The target is a halobacterial output domain-containing protein from Natrialbaceae, and the sequence here may be just one domain of it. Its binding site combines an exposed β-strand edge with a neighbouring stretch of helices and loops, where hydrophobic side chains sit among acidic ones.

Target sequence: MGDSNETVEVSLREENRNPKPSIVTTEAIATFEEVEPESLPMTRGIRLYDHIDPEALDKLVSGDVDVSICFGIEGYQVKITNSKLTVEEA

The starting design is a 68-residue minibinder: PSLKEIFREMYRKAEELGAKASGEIIVLPPDPKDPDHVIVLVRVRDKNGRITNYRWRVPAPPKRLKNN

Here is the predicted structure of the unmutated complex.
Amino acid sequence: MGDSNETVEVSLREENRNPKPSIVTTEAIATFEEVEPESLPMTRGIRLYDHIDPEALDKLVSGDVDVSICFGIEGYQVKITNSKLTVEEA
Amino acid sequence: PSLKEIFREMYRKAEELGAKASGEIIVLPPDPKDPDHVIVLVRVRDKNGRITNYRWRVPAPPKRLKNN
Repeated sequence: MGDSNETVEVSLREENRNPKPSIVTTEAIATFEEVEPESLPMTRGIRLYDHIDPEALDKLVSGDVDVSICFGIEGYQVKITNSKLTVEEA
Repeated sequence: PSLKEIFREMYRKAEELGAKASGEIIVLPPDPKDPDHVIVLVRVRDKNGRITNYRWRVPAPPKRLKNN
């Protein structure tokens, strides 16, 4: 069982992957909640699209403009740049 | 506007401004004295270094009833 969950940090600049920030955010929160990402809405009521537009988020972060995005979702603080995503409990 | 509309507009603006532009979006946590709204701060720097700051007060996202 996982013991320390203060901050999840994920690189978005994987050479063979370019994971979508919307998916990475959901996966990180699921890690804190100790559930599968697909079950977050049903089991925890956590839906990213209730808080932001996931498609716009993904397009902003994957584009050519240097961006920094910070928002909260259900007690988590999410910070996203073009190269890194962090999620921590607020 | 809503938070979703702000994100869509920011993507559209990023396409117009191009690779030398940069942007920052900060959604502040709800103020306990104003829990139905959040403040969104946006800073855009264009290719010439010109900075435009935006501030919106928008309806807060729906909140789960886990504390009740």

The binder's first strand pairs with the backbone of target Asp66, Ser68 and Cys70. Its first helix lies across target Ile52, Leu57 and Leu60, with binder Arg8 forming a salt bridge to target Asp53, and its C-terminal loop reaches target Asp50, His51 and Glu74. All structures and binding effects here are computed, and only experiments could confirm them.

The first design, S22N, is predicted to weaken binding greatly relative to the start. Binder Ser22 sits in the pairing strand against target Asp66, and with asparagine there the binder has no reliable placement. Asparagine generally suits β-strands poorly, so it may disturb the pairing.

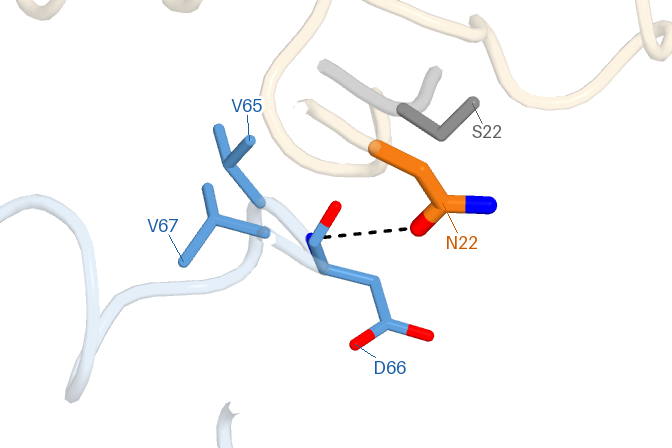
S22N beside target Val65, Asp66 and Val67, with the old side chain in gray, the new one in orange and target residues in blue. Here and below, any dashes link polar atoms that lie close in one sampled model; the text goes by what most predictions agree on, which may be fewer bonds.

Together, L3V and K63S are predicted to strengthen binding. In the binder's helix, Leu3 only grazes target His51, while valine grazes Ile52 as well. Loop position 63 stays at the fringe of target Glu74, and binder Ala21 loses its backbone hydrogen bond to target Asp66. These contacts don't explain the gain or show which mutation supplies it. Both are carried forward.

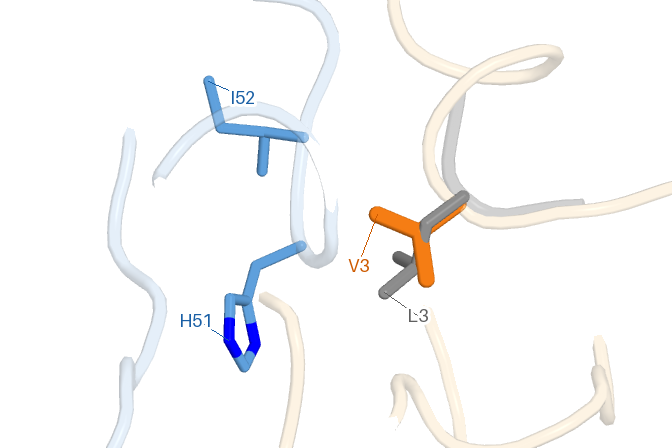
L3V next to target His51 and Ile52.

On that background, K4F is predicted to be severely damaging. Lys4, in the binder's helix, hydrogen-bonds to the backbone of target Tyr49 and lies against Tyr49, Asp50, Ile52 and Asp53. Phenylalanine gives up the hydrogen bond and the Asp50 contact. Binder Phe7 also stops packing against target Leu57, and Arg8 against target Asp53, suggesting that the ring shifts how the helix sits.

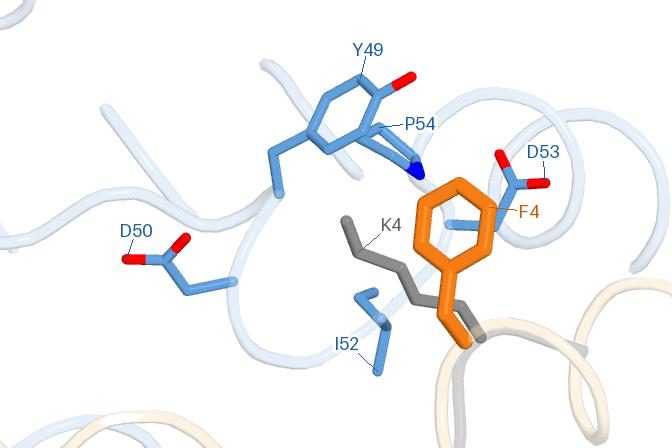
K4F among target Tyr49, Asp50, Ile52 and Asp53.

K4R is predicted to be tolerated, leaving binding level with the best design so far. Arginine, also long and positively charged, retains the hydrogen bond to target Tyr49 and the contacts with Ile52 and Asp53, though not the packing against Tyr49 and Asp50. Lys4 stays.

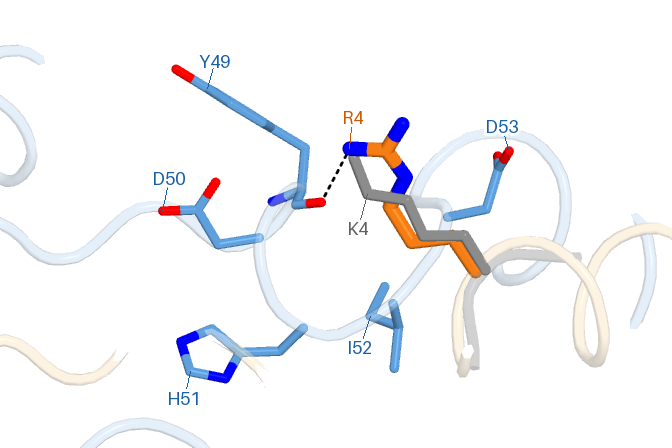
K4R with target residues Tyr49 through Asp53.

Combining F7A with A14V is predicted to weaken binding sharply. Both are in the binder's helix, where Phe7 nestles against target Ile52, Leu57 and Ile69, and Ala14 meets target Val65. The variant yields no trustworthy complex. Stripping the ring from that hydrophobic patch is a plausible cause, but the branched valine could contribute too.

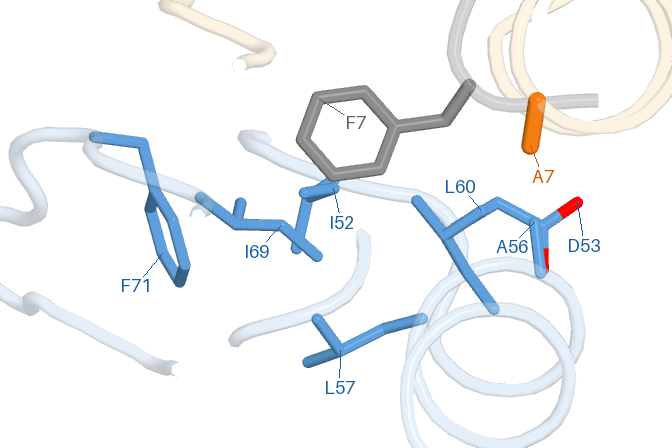
F7A facing target Ile52, Leu57, Ile69 and their neighbours.

With N67Y, predicted binding is essentially unchanged. Asn67, near the binder's C-terminus, has no consistent partner, whereas tyrosine rests against target Arg47. Binder Arg64 also gains a salt bridge to target Glu74. Extra contacts on a tail may not repay the cost of holding it still, and the mutation is not kept.

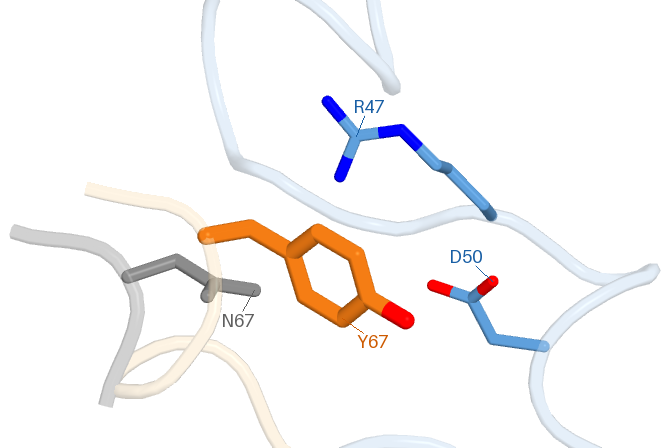
N67Y near target Arg47 and Asp50.

A14S is predicted to be advantageous. Serine touches target Val65 from the binder's helix, just as alanine does. In the adjoining binder loop, Ala21 regains its backbone hydrogen bond to target Asp66, while Ala19 loses contact with target Asp64. The small polar side chain may help this loop settle into the strand pairing. This becomes the best design so far.

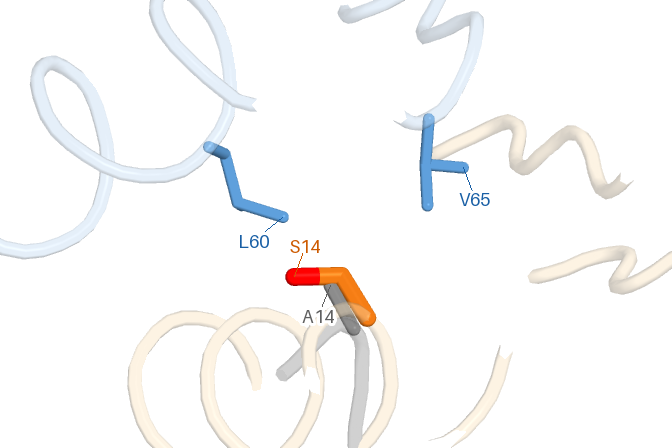
A14S beside target Leu60 and Val65.

The next design, V27N, is predicted to be highly damaging. Binder Val27 makes a backbone hydrogen bond with target Cys70 and leans on Phe71, and the asparagine variant cannot be placed with confidence. Valine probably serves twice here, favouring the strand conformation and giving the aromatic ring a nonpolar neighbour.

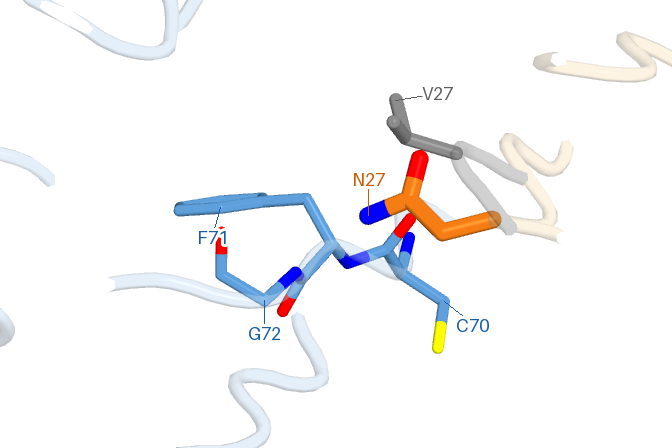
V27N, with the variant laid onto the earlier design's pose, beside target Cys70, Phe71 and Gly72.

Back in the binder's helix, K4P is predicted to be tolerated. Proline keeps only the contacts with target Ile52 and Asp53. Elsewhere, binder Met10 leaves target Leu60, and binder Ala19 returns to target Asp64. Proline often fits in a helix's first turn, and the result implies that lysine's hydrogen bond to target Tyr49 is dispensable. With no gain, Lys4 is retained.

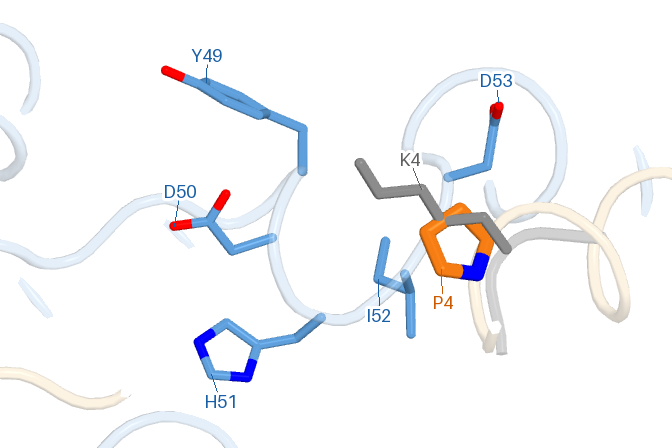
K4P alongside target residues Tyr49 through Asp53.

A21L paired with R64Q is predicted to weaken binding substantially. In the best design so far, binder Arg64 forms a salt bridge with target Glu33, touches Gly45, Ile46 and Glu74, and hydrogen-bonds with Glu74. Neutral glutamine holds none of these, and binder Pro62 comes away from target Asp50. Leu21 keeps the backbone bond to target Asp66 and adds contact with Val65. Losing the charged anchor of the C-terminal loop looks costly, but either mutation could be responsible.

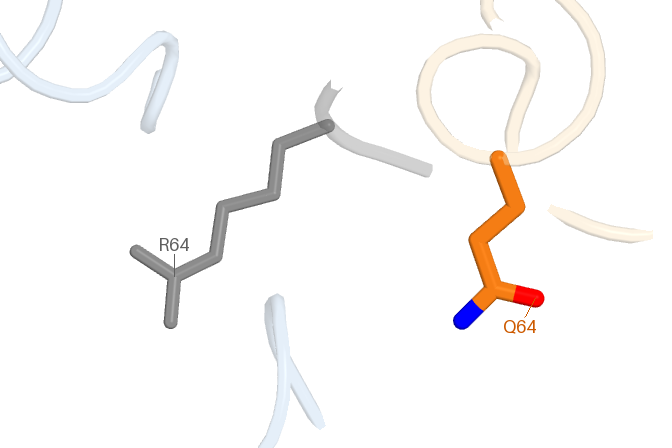
R64Q, with the old binder laid onto the new pose.

F7L with P61K is also predicted to be very damaging. Leucine offers less surface than binder Phe7 to target Ile52, Leu57 and Ile69, and flexible lysine replaces the rigid loop proline that rests on target His51. No dependable bound arrangement emerges, and the two effects cannot be separated.

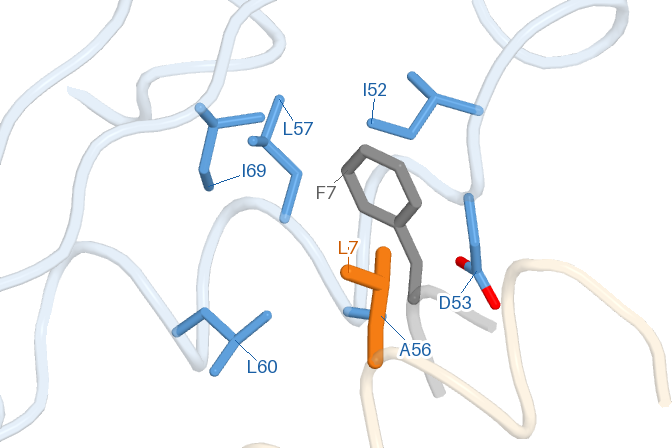
F7L opposite target Ile52, Leu57, Ile69 and nearby residues.

On its own, A21K is predicted to weaken binding greatly. This binder loop residue keeps its backbone hydrogen bond to target Asp66 and gains contact with Val65, so the contacts don't account for the drop. Since the leucine-containing design also fares badly, this position may need a small side chain.

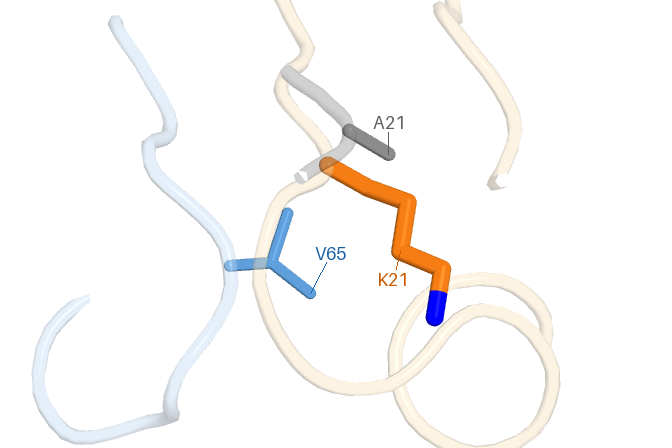
A21K next to target Val65.

In the same binder loop, G18W is predicted to be strongly damaging. Glycine and tryptophan both merely brush target Val65, which leaves no explanation at the interface. Glycine may allow a backbone turn between helix and strand that tryptophan cannot easily adopt.

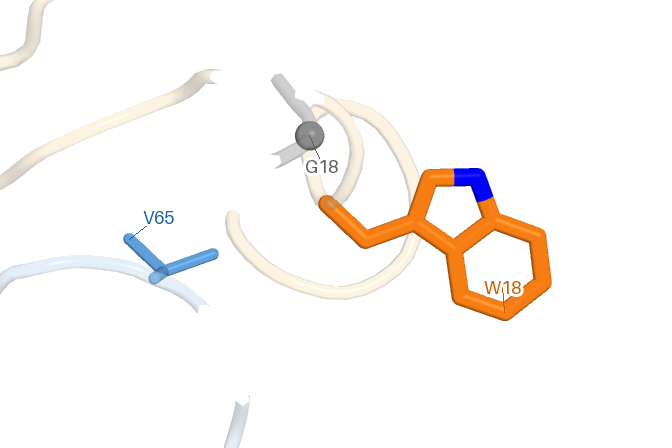
G18W near target Val65.

The design carrying Y11A and I26T is predicted to be neutral for binding. Tyr11 in the binder's helix lies against target Lys59 and Leu60, and alanine keeps both while adding Ala56. Strand position 26 only skims target Cys70 before and after. Neither large side chain seems essential, although opposing effects could cancel. The pair is not carried forward.

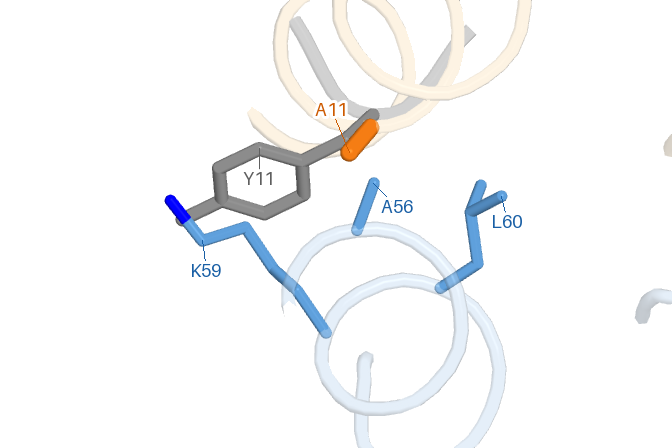
Y11A with target Ala56, Lys59 and Leu60.

G23I, in the binder's pairing strand, is predicted to strengthen binding. Isoleucine preserves glycine's backbone hydrogen bonds to target Asp66 and Ser68 and adds packing against Val65. The benefit probably comes from that hydrophobic contact and from a β-branched residue steadying the strand. Ile23 joins the best design so far.

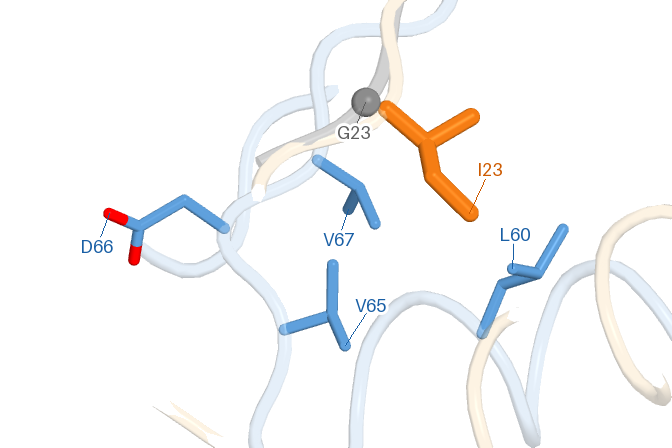
G23I beside target Leu60, Val65, Asp66 and Val67.

Y11F is predicted to be tolerated. The ring still meets target Lys59 and Leu60 from the binder's helix, suggesting that the hydroxyl adds little. Binder Arg64 loses a hydrogen bond to the backbone of target Glu74 without evident cost. Tyr11 stays.

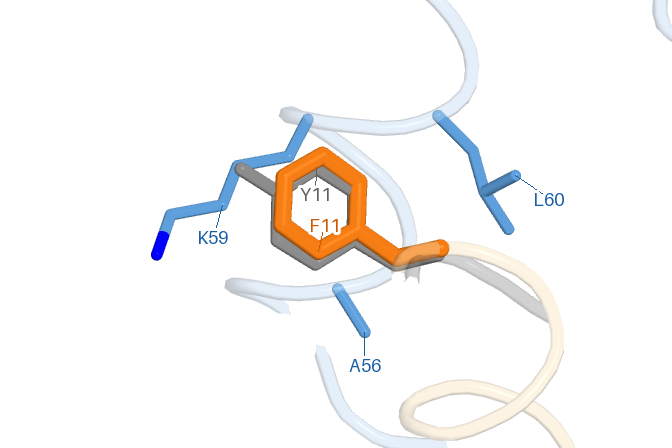
Y11F facing target Ala56, Lys59 and Leu60.

For K4Y, the prediction is again little change in binding, and it is not kept. Tyrosine contacts target Tyr49, Ile52 and Asp53 but loses lysine's hydrogen bond and Asp50 contact, while binder Arg8 stops packing against target Asp53. K4F shares all these changes, so neither they nor aromatic bulk alone explain its large penalty. The difference may be that binder Phe7 holds on to target Leu57 here, or that the binder now carries Ser14 and Ile23.

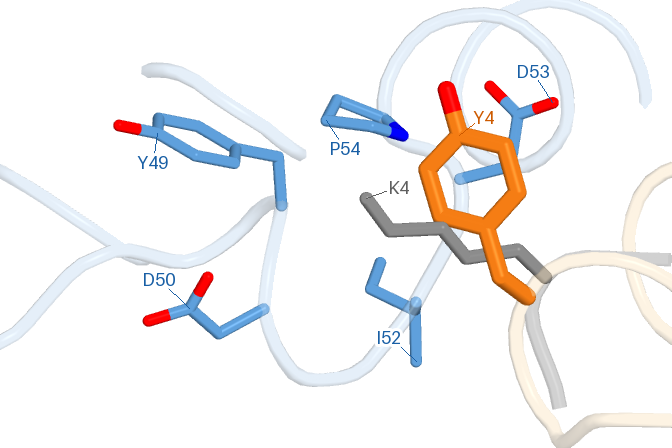
K4Y among target Tyr49, Asp50, Ile52 and Asp53.

The best design overall carries L3V, A14S, G23I and K63S. It is predicted to bind far better than the start, with a confidently modelled interface.

Final sequence: PSVKEIFREMYRKSEELGAKASIEIIVLPPDPKDPDHVIVLVRVRDKNGRITNYRWRVPAPPSRLKNN

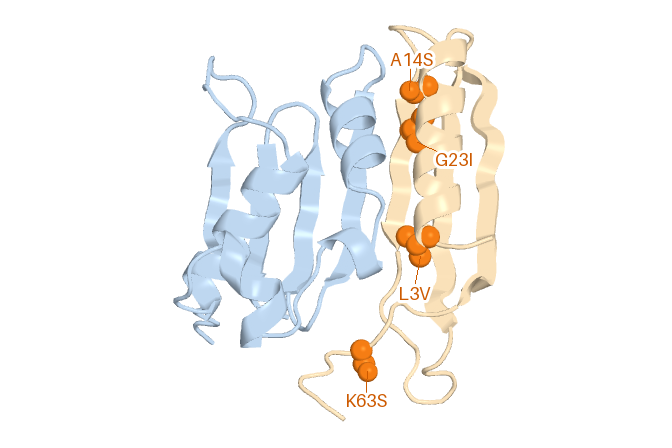
The whole final complex, with the target in pale blue, the binder in pale orange and the side chains that differ from the start as orange spheres.

Against this target, the predictions favour a binder strand whose positions 21, 23, 25 and 27 pair with the backbone of target Asp66, Ser68 and Cys70. Hydrophobic, β-branched residues suit it, with binder Ile23, Ile25 and Val27 covering target Val65, Ile69 and Phe71, respectively. Around the turn into that strand, the favoured binder residues are small: Ser14, Gly18, Ala21 and Ser22.

The favoured helix sets Phe7 against target Ile52, Leu57 and Ile69, Val3 against target Ile52, and Arg8 opposite target Asp53. The binder's tail lays Pro61 and Pro62 on target His51 and Asp50 and offers positively charged Arg64 to target Glu33 and Glu74. The case for keeping Phe7, Pro61 and Arg64 rests on contacts and paired mutations only. Binder position 11 is permissive, and position 4 accepts lysine, arginine, proline or tyrosine, though phenylalanine is a risk. The predictions argue against asparagine at binder positions 22 and 27, large side chains at 18 and 21, and probably a smaller side chain at 7.